Side-chain replacements in a minibinder against a DUF4358 protein

Our target is a DUF4358 domain-containing protein from a Clostridiales bacterium.

Target sequence: MKTTMKKVAAIVMVSAMALAMAACKKGAKKVSVDDFKKACEEVGLTVEDLGGGDGAKEQYEAKNADGSLEVTYVVAEKSDDAKKAFELSSKGTDSLEKLGADVKKSSGKLVVTMEDKIYAAAVYSGDMFLSISASADAEAVKTAKELASKLGI

Starting binder: MKKPKLARVVIRVINRWFGIIYDFLIEIYIEALEEGDEEGAEEIEKLKEEFYREFEKIIEEVEKEL

The predicted pose of the binder on its target:
């Protein structure tokens, strides 16, 4: 029996159960810039202000030292563009559901987890688009989950 | 390349997400080879190709829409 295929099958079963539970939640909460900055600082990340222009009113980035955790926060000039950014960013996760990643979807929010190896989240609300991603490093994934919890994701 | 700043941000996010998926697929590919599971390894290679095709389509769509 091939252990790798058993792992994939087990992940599929767990993901289906978690997805059903997540369907009870509605709507994405808007995260203020101040709440974003505070949460990042509380988990040890420095927020870089990348400035506005060219479709974004405001743009921030935070990441850990080796880049295993990255966070992006954008206020779009057009609210429709925040929604498009979310929709386009989330399209790649359809294949991950078939691979058995734990994918939780609701209106304006997507969270993808794979044990302690992957955490990825995308959120839009109004003109705000937010993305959190961590991989390969269990501490980075743990920090990403803590950050998401502080942001109400 | 003259892309809107928002498009560059979104492409960076997508590149990041694709990289995470790709690295995970490499990890389970290596596990399959270590277990002697050549059929599993081949299936993983097919999934990697599928992700590459989807990634290219998404990037083109971002450049068109943003």
């Amino acid at each position: 029996m091939k252990t790798t295929m058993k792992k994939v099958a087990a992940i599929v079963m767990v993901s289906a159960m978690a997805l059903a539970m997540a369907a009870c939640k509605k709507g994405a909460k808007k995260v203020s810039v101040d709440d974003f900055k505070k949460a990042c600082e509380e988990v040890g990340l420095t927020v870089e202000d990348l400035g506005g222009g060219d479709g974004a009113k405001e743009q921030y980035e935070a990441k850990n030292a080796d880049g295993s955790l990255e966070v992006t926060y954008v206020v779009a000039e057009k609210s429709d563009d925040a929604k498009k950014a979310f929709e386009l960013s989330s399209k790649g996760t359809d294949s991950l559901e078939k691979l058995g990643a734990d994918v939780k979807k609701s209106s304006g929010k997507l969270v993808v987890t794979m044990e302690d190896k992957i955490y990825a989240a995308a959120v839009y609300s109004g003109d705000m688009f937010l993305s959190i991603s961590a991989s390969a490093d269990a501490e980075a994934v743990k920090t990403a989950k803590e950050l998401a919890s502080k942001l109400g994701i | 390349m003259k892309k809107p700043k928002l498009a560059r941000v979104v492409i960076r996010v997508i590149n990041r997400w694709f990289g995470i998926i790709y690295d995970f697929l490499i990890e389970i590919y290596i596990e399959a080879l270590e277990e002697g599971d050549e059929e599993g390894a081949e299936e993983i290679e097919k999934l990697k190709e599928e992700f590459y095709r989807e990634f290219e389509k998404i990037i083109e769509e971002v450049e068109k829409e943003l």

Every structure and outcome here comes from computation rather than laboratory measurement.

Step 1. The starting binder is our first template, the design to beat, and receives P4L+L66A. Its loop residue Pro4 grazes target Asp54, while Leu66 rests on target Asp81, Lys84 and Leu88. For this pair, predicted binding holds. Leu4 reaches target Lys84, but Ala66 disengages and binder Lys5 loses hydrogen bonds, so gains may offset losses. The template stays.

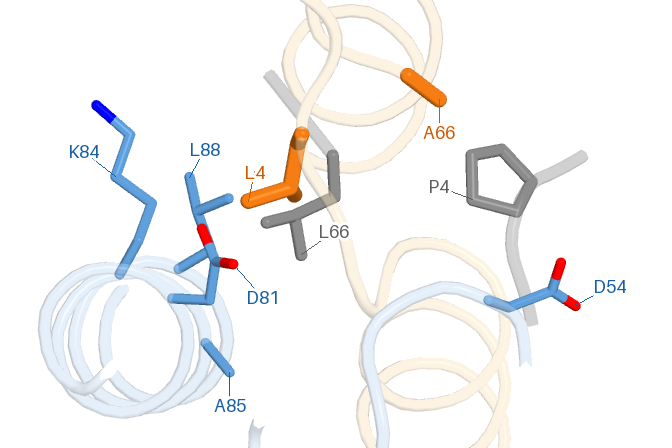
P4L+L66A near target Asp54, Lys84 and Leu88, with old side chains gray, new ones orange and target residues blue. These views use one predicted model apiece and draw its polar contacts as dashes; only those that persist from model to model count as bonds in the text.

Step 2. Next is L6V+E54K. Binder Leu6, in helix 1, touches target Asp81 and shares a backbone hydrogen bond with target Asp54; binder Glu54, in helix 2, brushes target Lys91. The computed binding outlook is likely neutral, and neither replacement is kept. Val6 retains the packing without the hydrogen bond, while Lys54 only skims target Ser95.

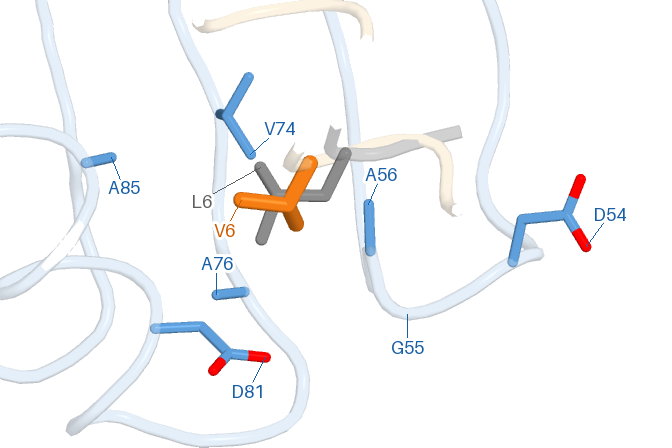
L6V beside target Asp54, Val74 and Asp81.

Step 3. K5Y+L6Y+V9L alters the start of helix 1. Binder Lys5 hydrogen-bonds to the backbone of target Leu50 and Gly51, while Leu6 and Val9 meet target Asp81 and Val74, respectively. In simulations, this variant is predicted to bind less favorably than the template and cannot be placed reliably. The bulkier side chains may crowd this end.

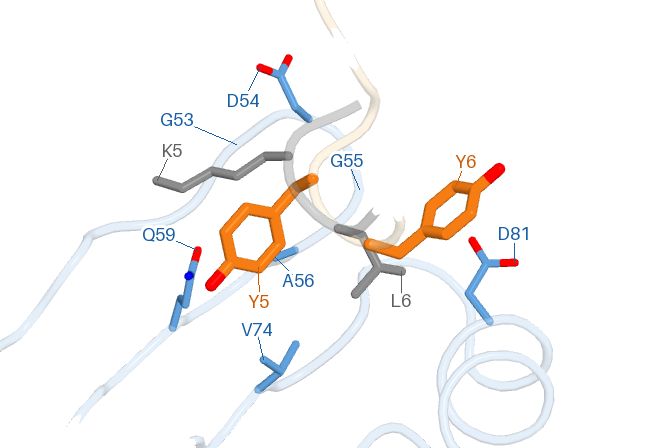
K5Y+L6Y overlaid on the earlier pose, near target Gly53, Asp54 and Gln59.

Step 4. I21L+I44S changes Ile21, lying against target Leu96 from helix 1, and Ile44, grazing target Thr4 from helix 2. Modelled binding moves neither up nor down, so the template stands. Leu21 meets target Ser95 and Leu99 instead, apparently an even trade, and Ser44 makes no lasting contact.

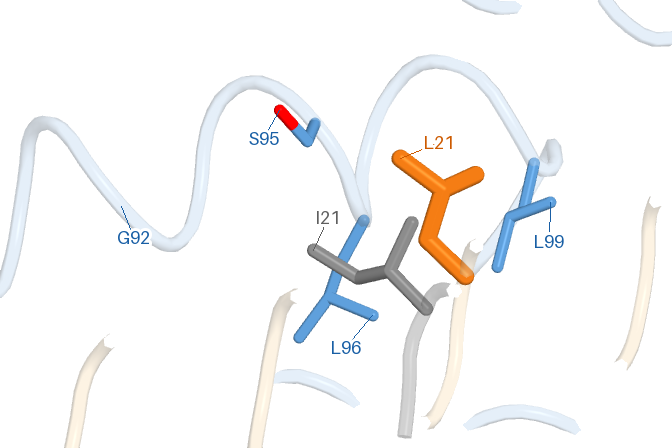
I21L beside target Ser95, Leu96 and Leu99.

Step 5. L47W+F51V falls in helix 2, where Leu47 has no steady target partner and Phe51 covers target Ser95 and Leu99. This binder is predicted to engage more tightly and becomes the template. Trp47 reaches target Lys98 and Leu99, Val51 largely withdraws, and binder Phe55 settles on target Gly92. Relocating the aromatic bulk may seat the helix better.

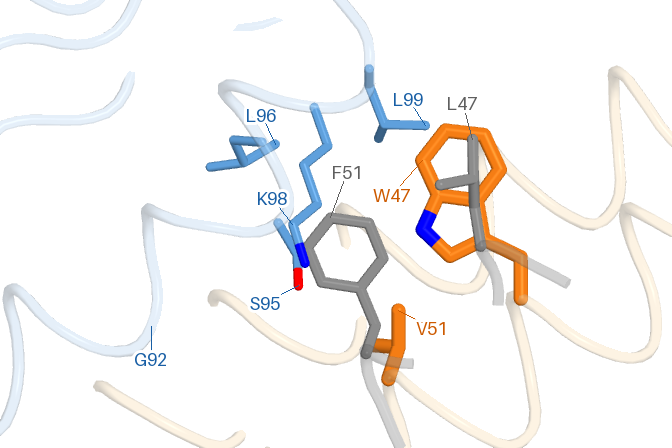
L47W+F51V facing target Ser95, Lys98 and Leu99.

Step 6. Now consider R16T+E54W+L66R. Binder Arg16, in helix 1, hydrogen-bonds to the backbone of target Gly67, Ser68 and Ser133. Glu54 bonds to target Ser95, and Leu66 lies against target Leu88 and its neighbors. With this trio, computed binding worsens sharply, and no dependable pose emerges. Threonine is probably too short to replace arginine's bonds, though the other replacements may contribute.

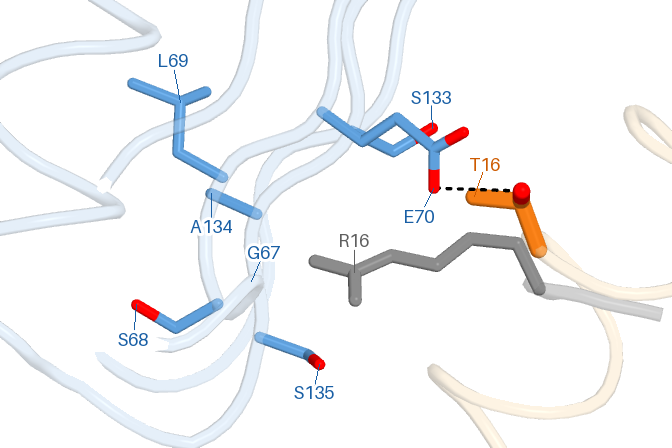
R16T near target Gly67, Ser68, Glu70 and Ser133.

Step 7. In F24Y+K64Q, helix 1 residue Phe24 starts against target Leu99 and Met114, while Lys64 has no stable target contact. The binding forecast is likely neutral, leaving the template unchanged. Tyr24 keeps Met114 and exchanges Leu99 for target Ile118, suggesting that either ring serves. Gln64 remains unengaged.

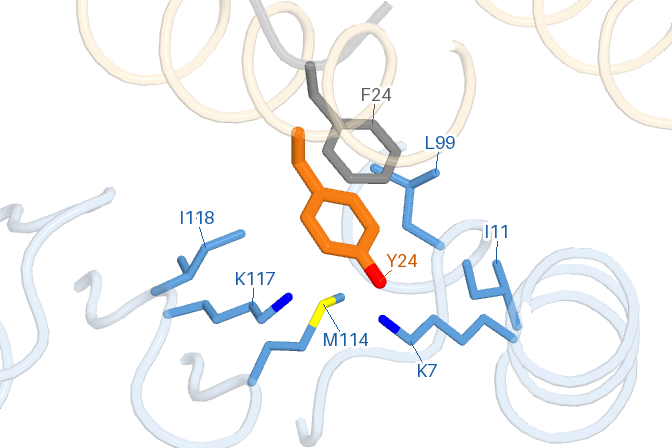
F24Y among target Leu99, Met114 and Ile118.

Step 8. We turn to P4S+I21F+F24Y+E65Q. Binder Ile21 touches target Ser95, Leu96 and Leu99, Phe24 sits as before, and Pro4 and Glu65 make only glancing contacts. In the modelled complex, the variant binds more favorably and becomes the template. Phe21 nestles among target Leu96, Val112 and Ile118, and Tyr24 meets target Met114, Lys117 and Ile118. Ser4 contacts target Asp54, and Gln65 target Leu88. Filling a hydrophobic patch with Phe21 plausibly helps, but its effect is not isolated.

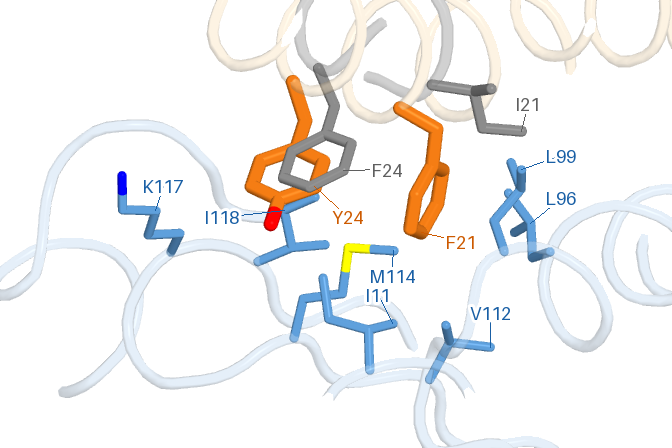
I21F+F24Y with target Leu96, Val112, Met114 and Ile118.

Step 9. W17M+G19Q+E61L+Q65E follows. In helix 1, Trp17 covers target Leu110 and Ala120 through Ala122 and hydrogen-bonds to target Ser131; Gly19 is unengaged. Binder Glu61 grazes target Leu88, where Gln65 rests. By the model's estimate, binding moves steeply downward. Met17 touches target Thr93, Leu96 and Ala120, Leu61 gains packing, and Gln19 and Glu65 offer little. Losing the broad indole and its hydrogen bond is the likeliest cost.

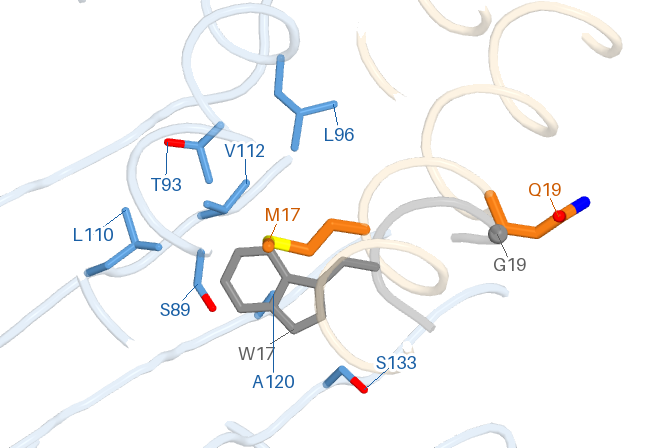
W17M+G19Q near target Thr93, Leu110 and Ala120.

Step 10. F21R+Q65F replaces the binder's ring against target Leu96, Val112 and Ile118, and its glutamine against target Leu88. This binder is expected to engage less tightly than the template. Arg21 bonds to the backbone of target Gly92 but leaves Val112 and Ile118, while Phe65 shifts to target Lys84. A charged group probably suits the hydrophobic patch poorly.

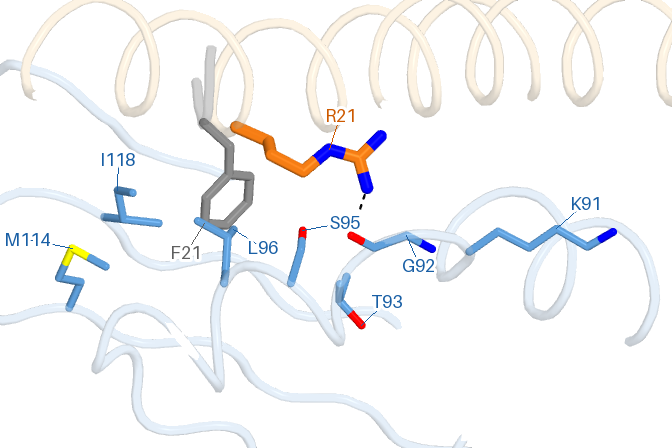
F21R beside target Gly92, Leu96 and Ile118.

Step 11. Take K3E+R16Y+D37H+E43P. Binder Arg16 now supplements its hydrogen bonds with a salt bridge to target Glu70. Asp37 touches target Lys2, while Lys3 and Glu43 only skim the target. For this set, predicted binding worsens greatly. Tyr16 merely leans on target Ser133, and the other three lack steady contacts. Losing arginine's network probably matters, and proline may also distort helix 2.

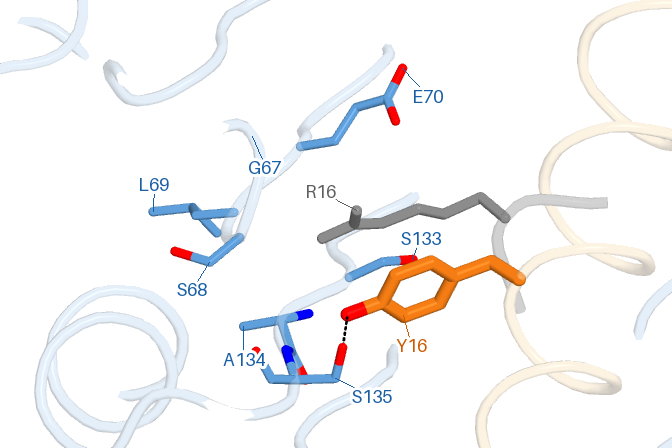
R16Y near target Ser68, Glu70 and Ser133.

Step 12. K2H+I58A changes binder Lys2, a loop residue brushing target Asp54, and Ile58, which meets target Lys91 from helix 2. The predicted binding outlook is likely positive, and this becomes the template. His2 has no steady partner here, and Ala58 still touches Lys91. Binder Ile14 and Phe21 gain target Leu88 and Ala120, respectively. Perhaps the smaller alanine lets the helices settle, but the contacts give no clear explanation.

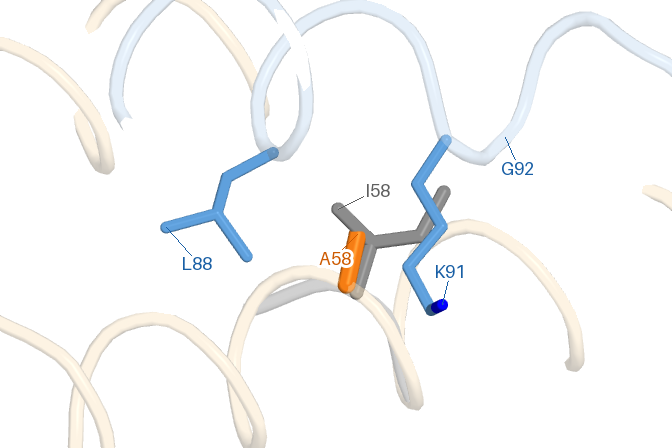
I58A facing target Leu88, Lys91 and Gly92.

Step 13. I20N+Y24F returns to helix 1. Ile20 lies on target Ile118, Ser133 and Ser135, and Tyr24 on target Met114, Lys117 and Ile118. In simulations, the variant is predicted to bind far less favorably than the template. Asn20 hydrogen-bonds to both serines, yet both new residues lose Ile118. Since either ring served at position 24 in step 7, lost hydrophobic packing at position 20 is the stronger suspect.

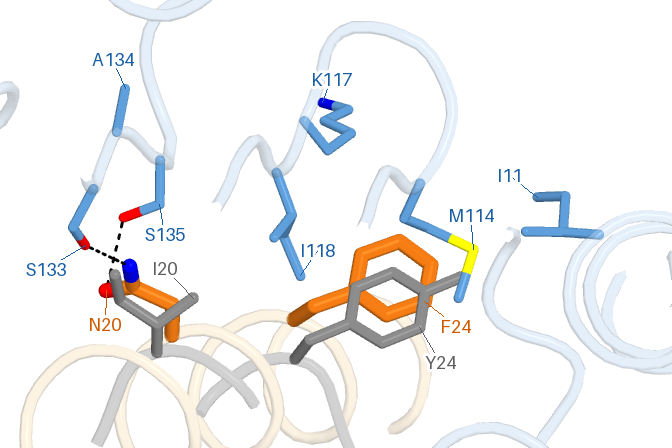
I20N+Y24F with target Met114, Ile118, Ser133 and Ser135.

Step 14. I20M+E54D+E61L changes that same Ile20 and two helix 2 glutamates, both grazing target Lys91. Modelled binding moves upward, and the template takes all three. Met20 keeps isoleucine's partners and adds target Ala134. Binder Asp54 hydrogen-bonds to target Ser95, and Leu61 lies against target Leu88 and Lys91. A closer fit along both helices may explain the gain.

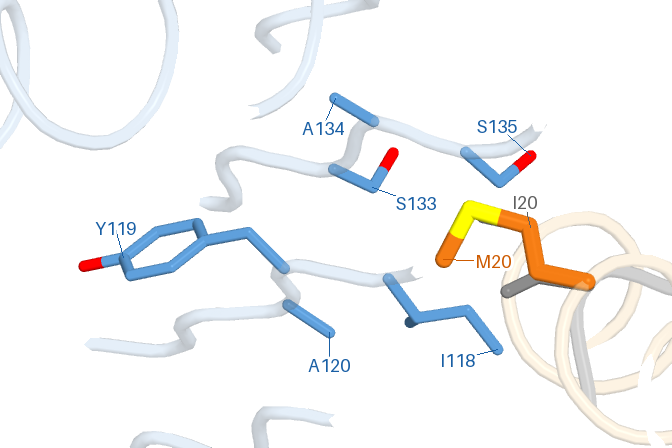
I20M beside target Ile118, Ala134 and Ser135.

Step 15. In R12K+M20I+F21W+E27G, binder Arg12 starts with salt bridges to target Glu61 and Glu70, and Glu27 with one to target Lys117. Met20 and Phe21 both touch target Ile118. This binder is predicted to engage about as tightly as the template, which stays. Lys12 keeps only the Glu61 bridge, Gly27 has none, and Ile20 loses target Ala134. Trp21 reaches target Ala101, possibly compensating.

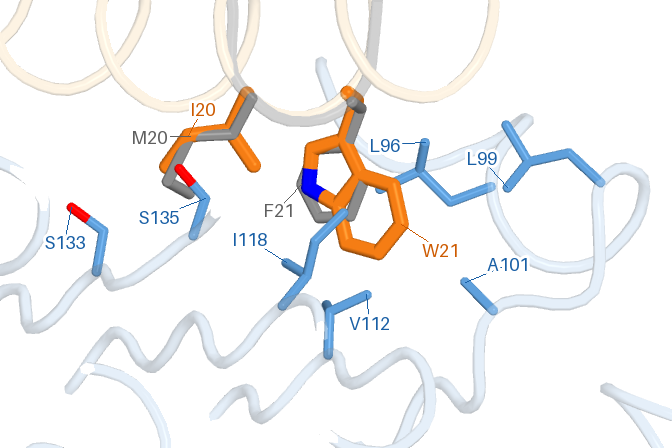
M20I+F21W among target Leu96, Ala101, Ile118 and Ser135.

Step 16. L6R+R12Y+F21W changes binder Leu6, against target Gly55 and Asp81, along with the salt-bridging Arg12 and Phe21 in its hydrophobic patch. For this combination, computed binding worsens sharply. The pose shifts: Arg6 pairs with target Asp81, Tyr12 trades its bridges for packing on target Thr72, and binder Lys5 loses hydrogen bonds. Trp21 stays in the patch and was tolerated in step 15, so the other replacements seem likelier causes.

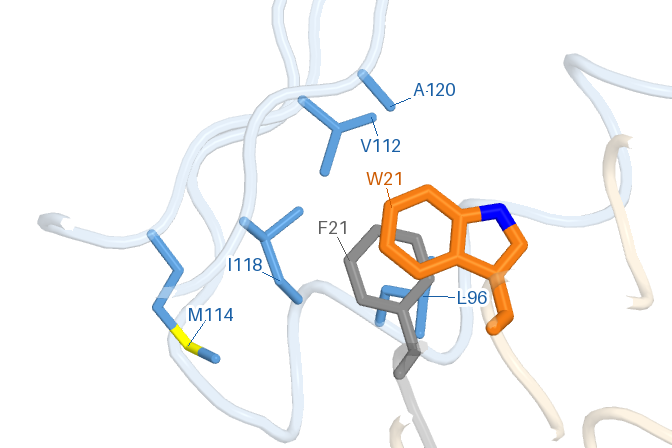
F21W with target Leu96, Val112, Ile118 and Ala120.

The best design is the template from step 14, with far better predicted binding than the start. It carries K2H+P4S+I20M+I21F+F24Y+L47W+F51V+E54D+I58A+E61L+E65Q.

Final binder: MHKSKLARVVIRVINRWFGMFYDYLIEIYIEALEEGDEEGAEEIEKWKEEVYRDFEKAIELVEKQL

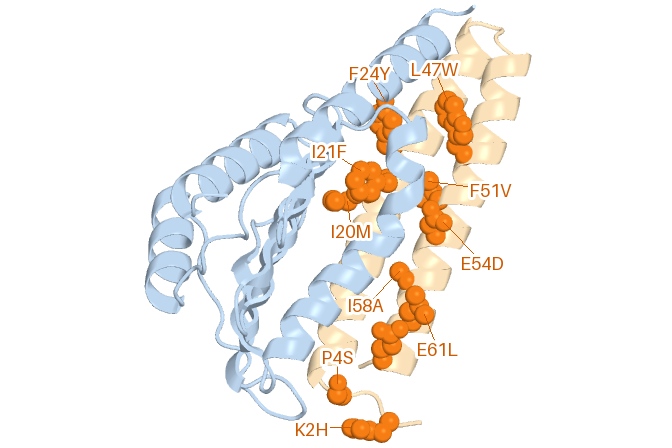
The final complex, with the target pale blue, the binder pale orange and side chains that differ from the start as orange spheres.

So what does this target want? Because replacements come in groups, single-position lessons are inferences. On binder helix 1, the predictions favor a hydrophobic center: tryptophan at 17, methionine or isoleucine at 20, and aromatic rings at 21 and 24. Around it they favor positive side chains, with Lys5 bonding to target backbone, arginine or lysine at 12 facing target glutamates, and Arg16 doing both.

On binder helix 2, they favor Trp47 paired with a smaller Val51, a hydrogen-bonding Asp54, a small Ala58 and a nonpolar Leu61. They disfavor designs that crowd the start of helix 1, put polar groups at 20 or 21, or give up Trp17, Arg16 or the positive charge at 12.